# Minibinder changes against an Imm21 family immunity protein

The target is an Imm21 family immunity protein from Parabacteroides.

Target sequence: MELEWLQTDGSPIVIIPQKYVYIWDGIENDYQYAYDASFDKYISKIEVKNHNVLVLGDESMMTTLYRFGIYNCIVRWRFAPSKKDIENTLLTLNINDIPIIEELNIQMPPDELLMFDSLEKFSNDLQHLEIHNNVLIHKIITRKYCSKNKEMSLIIHQLSE

Starting minibinder: MKLRKRTIVFESFEDLLAFVREFLKERRKRRKKKFSPPSSSLFKLRLYESGKFFYLNIVEREE

Predicted structure:
């Protein structure tokens, strides 16, 4: 299994529905709000022009998408020996066994959710990830995975109705 | 791990943006293709305006 991973140079990743992704002006206006929201929580919300924007925080991490059963999840790499080890481990995890460390109440519409570098204004040529979402999201559950040998740790954001 | 913090002052927002774009271009040129530990930011940037000036705070990891 090969997953597509998104990396920034240290800036937070934002998640914005495609329907209003155009509101995000990157470094020229909005980046600083993402920066300020990126401390002390792994995921947070901000409001830009009356629209919800999700911010991935508490350090920059390489980020991918993975589906655990019916759950669309965002998987963030804290540390691991390799990308392949993470991908193999994801095949074996039961999401319900992974401890919850944060919960966020949020309204995200049924829409493609675009994940990209907060420094940028979105364009189709920009490196990004897409979450194919057809439900109203009401909650995001954040879990922290630590392997028994302590060589791997992941942050997992579970999107929930 | 050591963090380096600095502040750069600009008289115009356009000069600040030009600096940041060049700063990012240089960092992206140095980004290695091999997989590296991703839990630490290479840098964090904070931008703000005060008075007639524009400030750029840069926090980056020293190697």
């Amino acid at each position: 299994m090969e997953l597509e991973w998104l990396q920034t140079d240290g800036s937070p990743i934002v998640i914005i529905p495609q329907k209003y992704v155009y509101i995000w002006d990157g470094i020229e206006n909005d980046y600083q709000y993402a920066y300020d929201a990126s401390f002390d929580k792994y995921i947070s919300k901000i409001e830009v022009k009356n629209h919800n924007v999700l911010v991935l925080g508490d350090e920059s991490m390489m980020t991918t998408l993975y589906r655990f059963g019916i759950y669309n999840c965002i998987v963030r790499w804290r540390f691991a020996p390799s990308k392949k080890d993470i991908e193999n481990t994801l095949l074996t995890l039961n999401i319900n066994d992974i401890p919850i460390i944060e919960e966020l109440n949020i309204q995200m519409p049924p829409d493609e959710l675009l994940m990209f570098d907060s420094l940028e204004k979105f364009s189709n040529d920009l490196q990004h990830l897409e979450i194919h979402n057809n439900v109203l999201i009401h909650k995001i559950i954040t879990r922290k995975y630590c392997s028994k040998n302590k060589e791997m740790s992941l942050i997992i954001h579970q999107l929930s109705e | 791990m050591k963090l380096r913090k600095r502040t750069i002052v600009f008289e115009s927002f356009e000069d600040l943006l030009a600096f940041v774009r060049e700063f990012l271009k240089e960092r992206r040129k140095r980004r290695k293709k091999k997989f590296s530990p991703p839990s630490s930011s290479l840098f964090k940037l904070r931008l703000y305006e005060s008075g007639k000036f524009f400030y750029l705070n840069i926090v980056e990891r020293e190697e």

All structures and effects described here come from computation, and none has been measured by experiment.

Mutant 1. K25E+F35T+S39N+S41Y changes the binder's first helix (25), the loop after it (35 and 39) and its second strand (41). The starting design has no reliable placement on the target, so the old residues have no known partners. This variant is dropped, as it is predicted to bind worse. It has no dependable pose either, leaving no contacts to explain the decline.

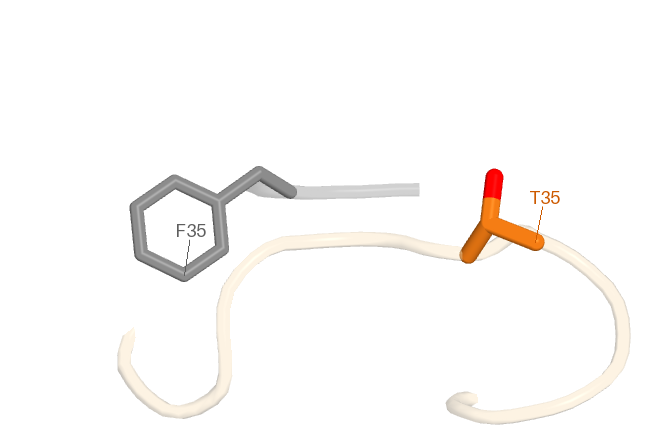
F35T with the old binder laid onto the new pose, old side chain gray and new orange; target residues, blue in close-ups, are too far away to be drawn here. Throughout, dashed lines are the polar contacts of just the one model drawn; some don't hold up in repeat predictions, and the text doesn't count them.

Mutant 2. F13H+L17V+S39N+F43A changes two helix positions, the loop and the second strand, again in the unplaced starting design. With that design as the baseline, the set raises predicted affinity and becomes the parent. A defined pose appears: binder H13 hydrogen-bonds to the backbone of target E28, V17 packs against target I27 and E28, and N39 grazes target S60 and R78. Binder A43 makes a backbone-to-backbone hydrogen bond with target D9. Trimming bulky side chains may let the helix and strand approach the target, but no single change can take the credit.

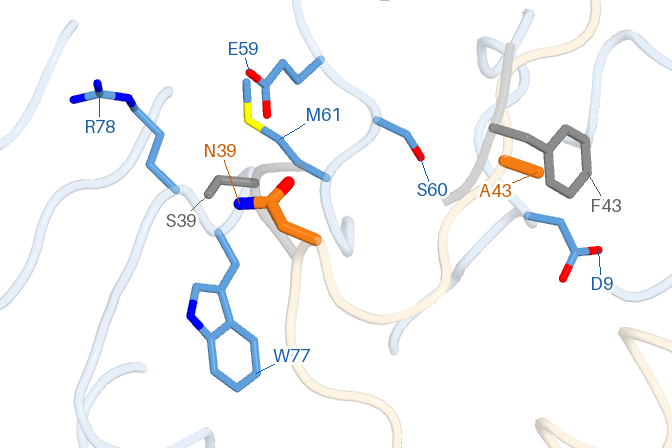
F43A and S39N, with target D9, E59, S60, M61, W77 and R78.

Mutant 3. L42F+A43D+R46Y+R61Y alters the binder's second and third strands. In the parent, L42 rests on target D9 and G10, A43 bonds to the backbone of target D9, R46 lies against target Y35, and R61 forms a salt bridge with target E59. Upon these changes, the complex is predicted to form less readily. The pose becomes uncertain. Placing an aspartate beside target D9 while removing arginines probably suits this acidic surface poorly, although the added aromatic bulk could also matter.

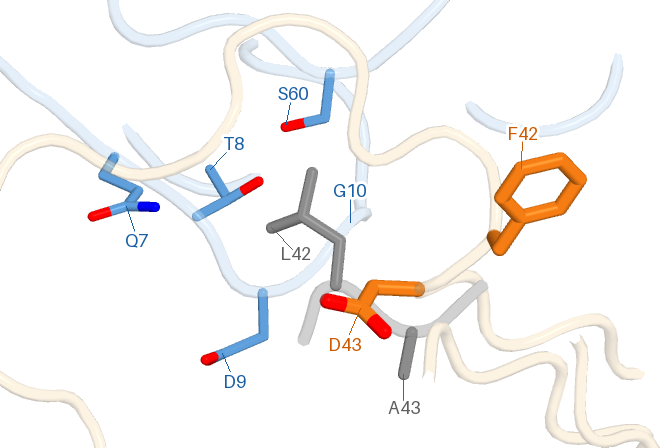
L42F and A43D laid onto the earlier design's pose, with target Q7, T8, D9, G10 and S60.

Mutant 4. L45W enlarges a second-strand residue whose backbone hydrogen-bonds to target Y31. The L45W variant is expected to bind worse and is set aside. This change alone is enough to leave the binder without a reliable pose. The likely reason is that tryptophan is too large for a place where the binder's main chain must come close to the target.

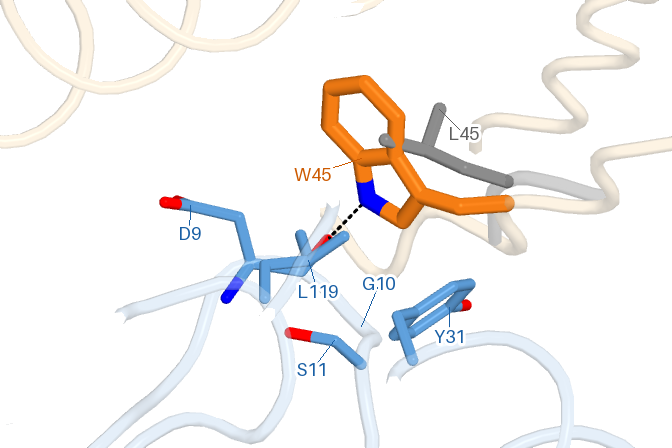
L45W, with target D9, G10, S11, Y31 and L119.

Mutant 5. L24I swaps isomers at a helix position that packs against target L119. Relative to the parent, L24I raises computed affinity and is carried forward. I24 keeps the same partner, while binder R21 gains contact with target I27, F35 with target M62, and N39 with target M61. Binder P38 leaves target W77, and A43 loses its backbone bond to target D9. Since hydrophobicity hardly changes, the gain probably comes from shape, with the branch nearer the backbone seating the helix a little differently.

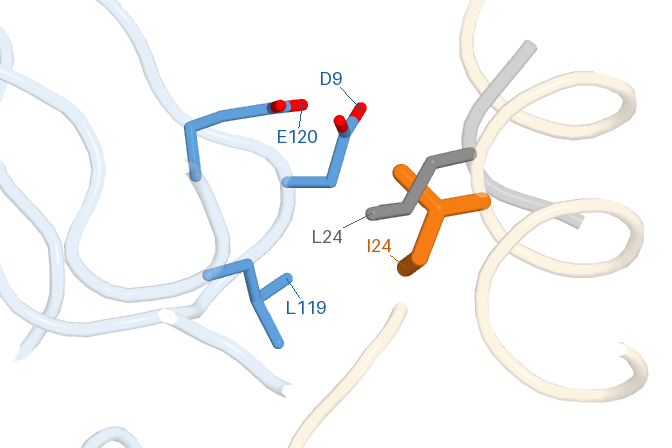
L24I, with target D9, L119 and E120.

Mutant 6. S41Y puts an aromatic ring on a second-strand residue that has no lasting contact with the target. With this change, the modelled complex forms less readily. Y41 reaches target G10, and binder L42 and A43 gain backbone hydrogen bonds with target D9. However, binder N39 comes off target M61, and S40 loses its packing and hydrogen bond with target D9. The ring seems to favor the strand's contacts at the loop's expense.

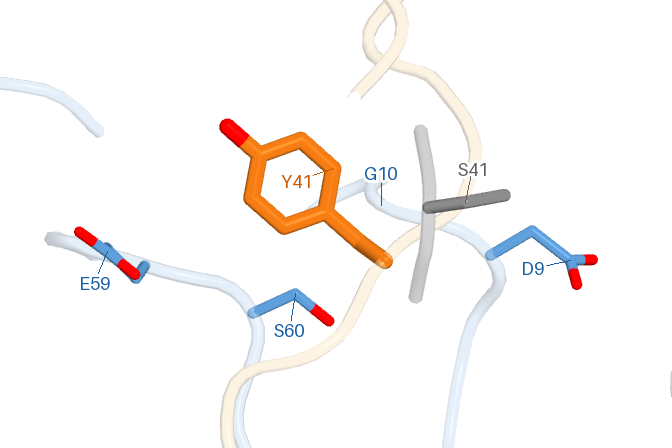
S41Y with the old binder laid onto the new pose, showing target D9, G10, E59 and S60.

Mutant 7. S36A+P37E+S40I+L47I changes three loop residues and one in the second strand. S36 has no steady partner, P37 lies on target W77 and R78, S40 touches target D9 and bonds to its backbone, and L47 packs against target I27 and Y31. The variant brings no predicted gain or loss, so the parent stays. I47 keeps the leucine's partners, while A36, E37 and I40 make no lasting contact. The pose shifts, bringing binder P38 onto target M62 and W77 and restoring the A43 backbone bond, but pulling binder R21 off target I27 and E28 and F35 off target M62. These exchanges may simply cancel.

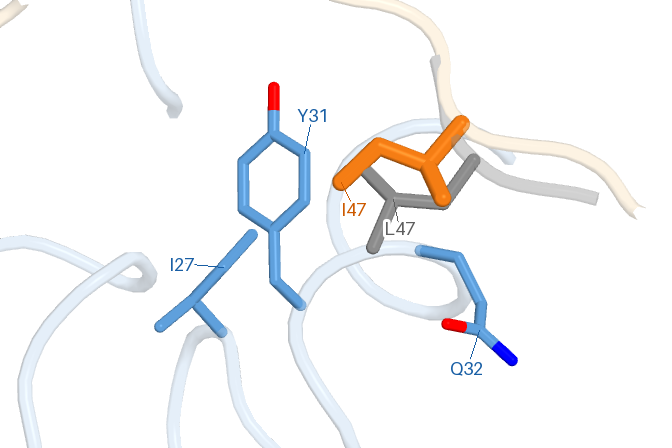
L47I, with target I27, Y31 and Q32.

Mutant 8. R27F replaces a helix arginine that only brushes target D9. Against the parent, R27F lowers predicted affinity. F27 packs on target D9 and the binder moves, regaining the P38 contact with target W77 and the A43 backbone bond, and adding a bond from the L47 backbone to target Q32. Binder R21 loses target I27 and E28, and N39 loses target M61. A phenyl ring is a poor partner for a carboxylate, and the arginine may offer useful charge attraction even with little direct contact.

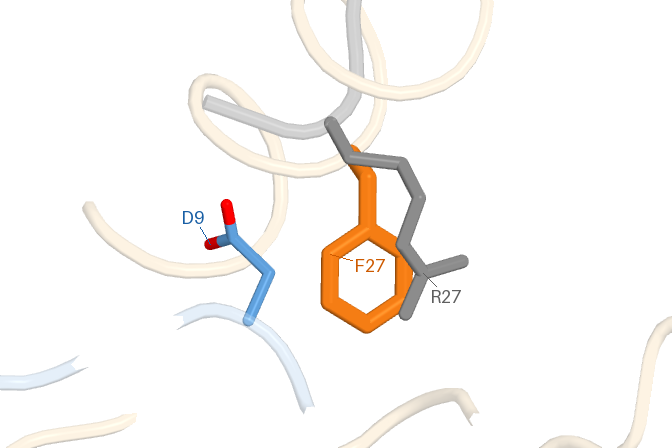
R27F, with target D9.

Mutant 9. V17F+R31Y+L42F+L47K changes the helix and second strand. V17 packs on target I27 and E28, L42 on target D9, and L47 on target I27 and Y31. Binder R31 pairs with the charge of target D9, and also lies against target Q7 and bonds to its backbone. Upon these changes, the complex is expected to form far less readily. No trustworthy pose remains. Crowding at 17 or 42, the lost salt bridge, and a lysine on a hydrophobic patch are all plausible causes that cannot be separated here.

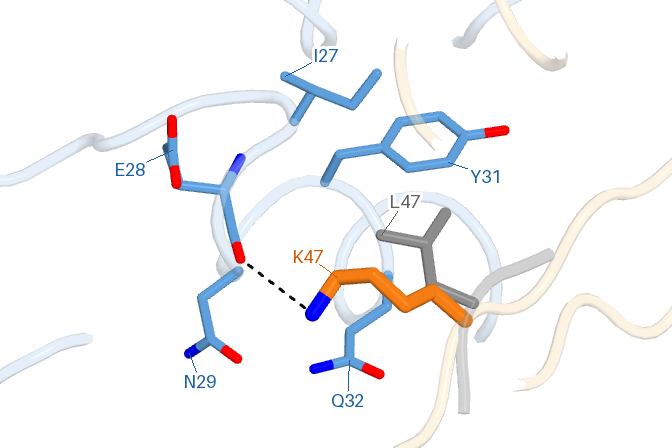
L47K, with target I27, E28, N29, Y31 and Q32.

Mutant 10. L42S puts a small polar side chain in place of the second-strand leucine lying against target D9. The L42S variant is a keeper, predicted to bind far better, and becomes the parent. S42 only skims target D9 and G10, but the pose shifts. Binder P38 settles on target M62 and W77, and N39 gains a hydrogen bond to the backbone of target M62. Binder F35 gives up target M62, and S40 lets go of target D9. The leucine was probably an obstacle beside the aspartate, and removing it lets the loop seat better. That reading also fits the poor showing of both mutants containing L42F.

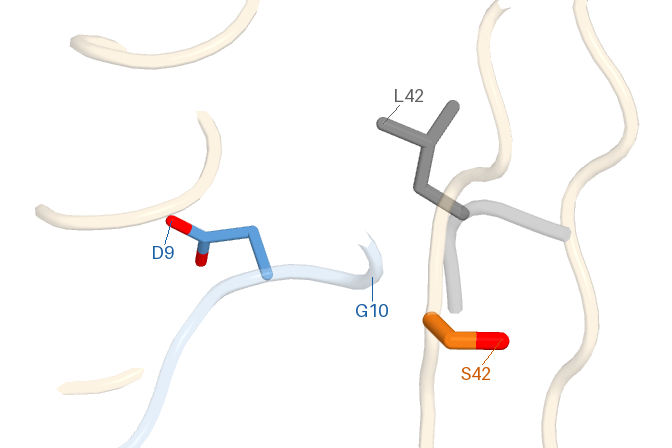
L42S, with target D9 and G10.

Mutant 11. R28E+R31I+K44E+L45E alters the helix and second strand. Binder R28 forms salt bridges with target D9, D117 and E120, R31 with target D9, and K44 with target E59. Binder R31 also touches target Q7, and L45 both packs against and hydrogen-bonds to target Y31. With the parent as the baseline, the set sharply lowers predicted affinity. The binder can no longer be placed with confidence. Attraction to the target's carboxylates has probably turned into repulsion, though each change's share is unknown.

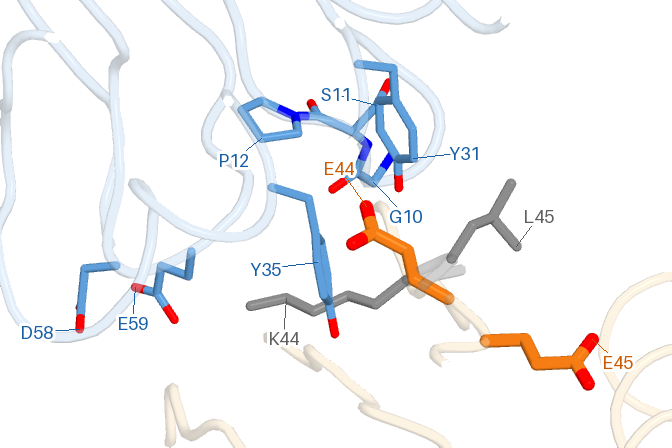
K44E and L45E, with target G10, S11, P12, Y31, Y35, D58 and E59.

Mutant 12. R27F+S40A+L45P+S50K changes the helix arginine that grazes target D9, the strand leucine held against target Y31, and two serines without steady partners. With these changes, the computed complex forms much less readily. Its pose is unresolved. Proline is a natural suspect, since it lacks a backbone NH and distorts strands, which could break the bond to target Y31. R27F was already unfavorable alone in an earlier parent and may add to the loss.

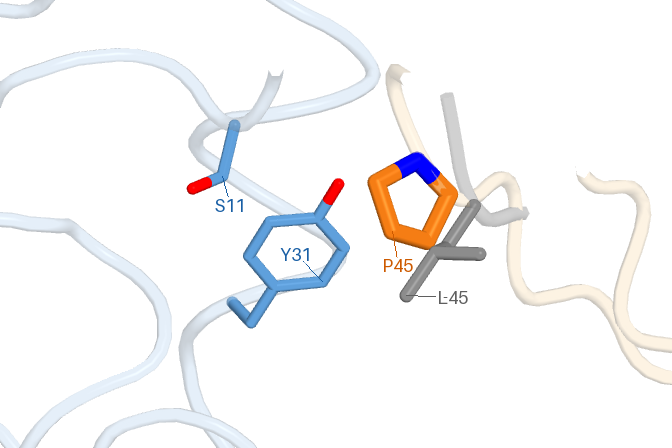
L45P, with target S11 and Y31.

Mutant 13. R21Y+R27M+P38V+L47K spans helix, loop and strand. Binder R21 forms a salt bridge with target E28, R27 lightly touches target D9, P38 rests on target M62 and W77, and L47 covers target I27 and Y31. This variant is predicted to bind far worse and is dropped. No reliable pose survives. L47K again accompanies a large loss, consistent with a patch that prefers nonpolar partners, but losing the arginines or the proline's rigidity could matter as much.

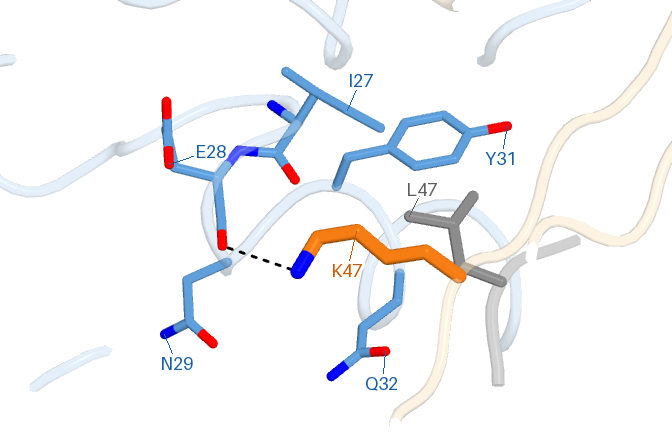
L47K, with target I27, E28, N29, Y31 and Q32.

Mutant 14. I24V+R28N+N39T+R46M changes four residues in contact with the target. I24 meets target L119, R28 pairs with target D9, D117 and E120, and R46 lies on target Y35. Loop residue N39 packs on target M61 and hydrogen-bonds to the backbone of target M62 and W77. Compared with the parent, the set greatly lowers modelled affinity. The pose is again undefined. Every replacement has a shorter reach, and asparagine cannot supply the charge of R28, so several supports probably weaken together.

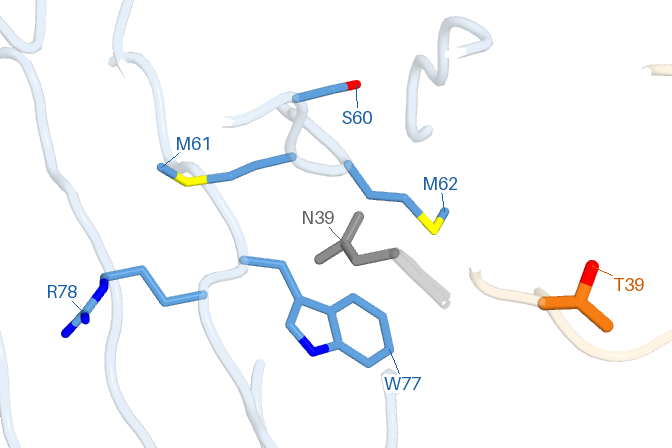
N39T laid onto the earlier design's pose, with target S60, M61, M62, W77 and R78.

Mutant 15. S50K adds a positive charge at a second-strand position with no steady target contact. Upon S50K, the complex is predicted to form about as readily, and the parent is retained. K50 finds no partner either. Extra positive charge apparently does little away from the target's carboxylates, and this change is unlikely to explain the loss in mutant 12.

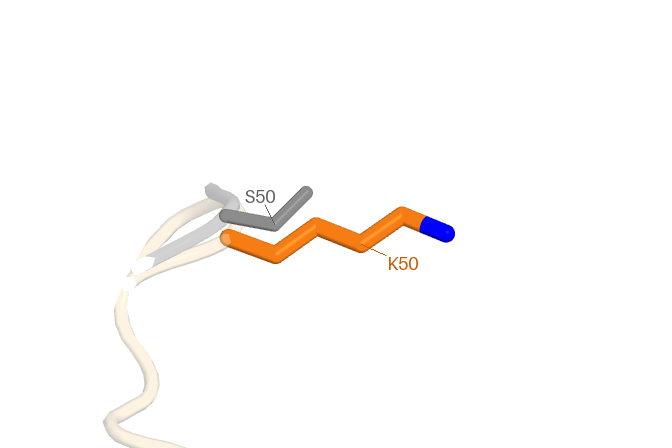
S50K, with no target residue near enough to be drawn.

Mutant 16. L47F enlarges the second-strand leucine that packs against target I27 and Y31. The L47F variant is expected to bind worse and is not kept. F47 touches the same residues, so the contacts do not explain the decline. Given that isoleucine was tolerated in mutant 7, this patch may fit a branched aliphatic side chain better than a flat ring.

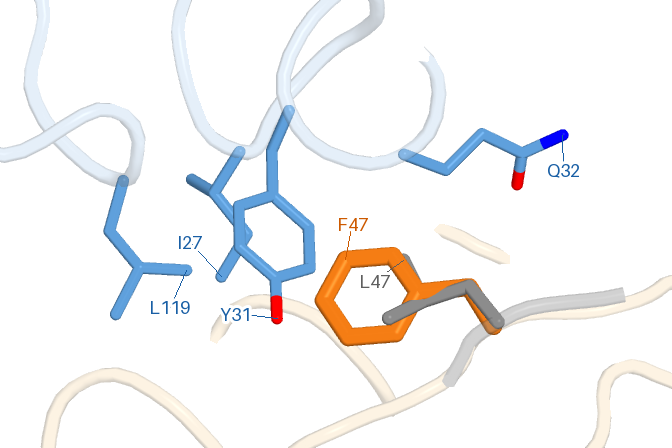
L47F, with target I27, Y31, Q32 and L119.

Mutant 17. N39L substitutes a nonpolar side chain of similar size for the loop asparagine, which lies on target M61 and bonds to the backbone of target M62 and W77. Taking the parent as the baseline, N39L lowers predicted affinity. L39 packs against target Q7 instead, and binder P38 loses target W77. Leucine's side chain cannot hydrogen-bond, which suggests that the asparagine's amide helps hold this stretch of loop in place.

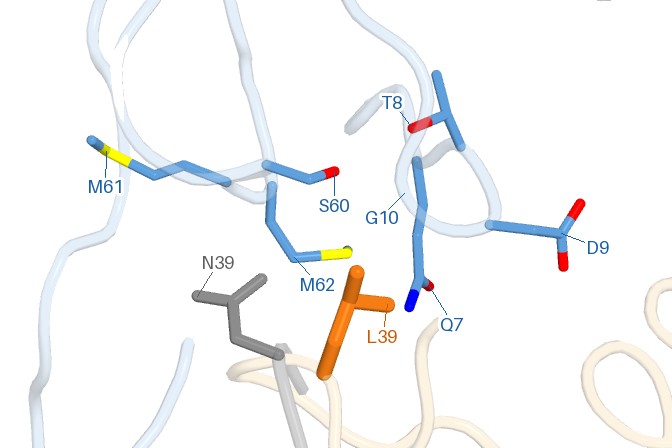
N39L, with target Q7, T8, D9, G10, S60, M61 and M62.

The best design is mutant 10, which carries F13H+L17V+L24I+S39N+L42S+F43A. It has a confidently modelled interface and is predicted to bind far better than the starting design.

Final sequence: MKLRKRTIVFESHEDLVAFVREFIKERRKRRKKKFSPPNSSSAKLRLYESGKFFYLNIVEREE

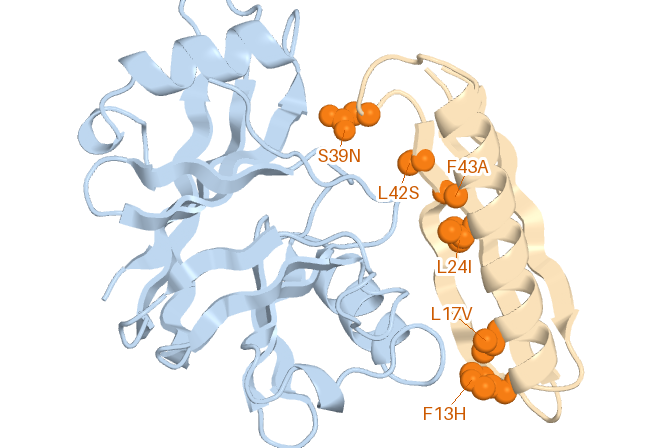
The whole final complex, with the target pale blue, the binder pale orange, and side chains that differ from the start as orange spheres.

The predictions favor a binder that places positive charges directly against this target's acidic residues: R28 at target D9, D117 and E120, R31 at target D9, R21 at target E28, and K44 at target E59. These binder residues were only changed in combination, so their individual worth is inferred. Hydrophobic contacts appear to work best with modest aliphatic side chains: binder V17, V20 and L47 around target I27, L45 and L47 on target Y31, and I24 on target L119. Binder H13 adds a hydrogen bond to the backbone of target E28, and R46 rests on target Y35.

In the loop, the models favor P38 on target M62 and W77, followed by an asparagine at 39 that bonds to their backbone. Binder positions 41 to 43 do best small, allowing the A43 backbone to meet target D9, and serine in place of leucine at 42 gives the largest predicted gain from a single change. The predictions argue against aromatic rings at binder positions 27, 41, 45 and 47 and against leucine at 39. On the less direct evidence of combined changes, they also disfavor acidic residues facing the target's carboxylates, proline at 45 and lysine at 47.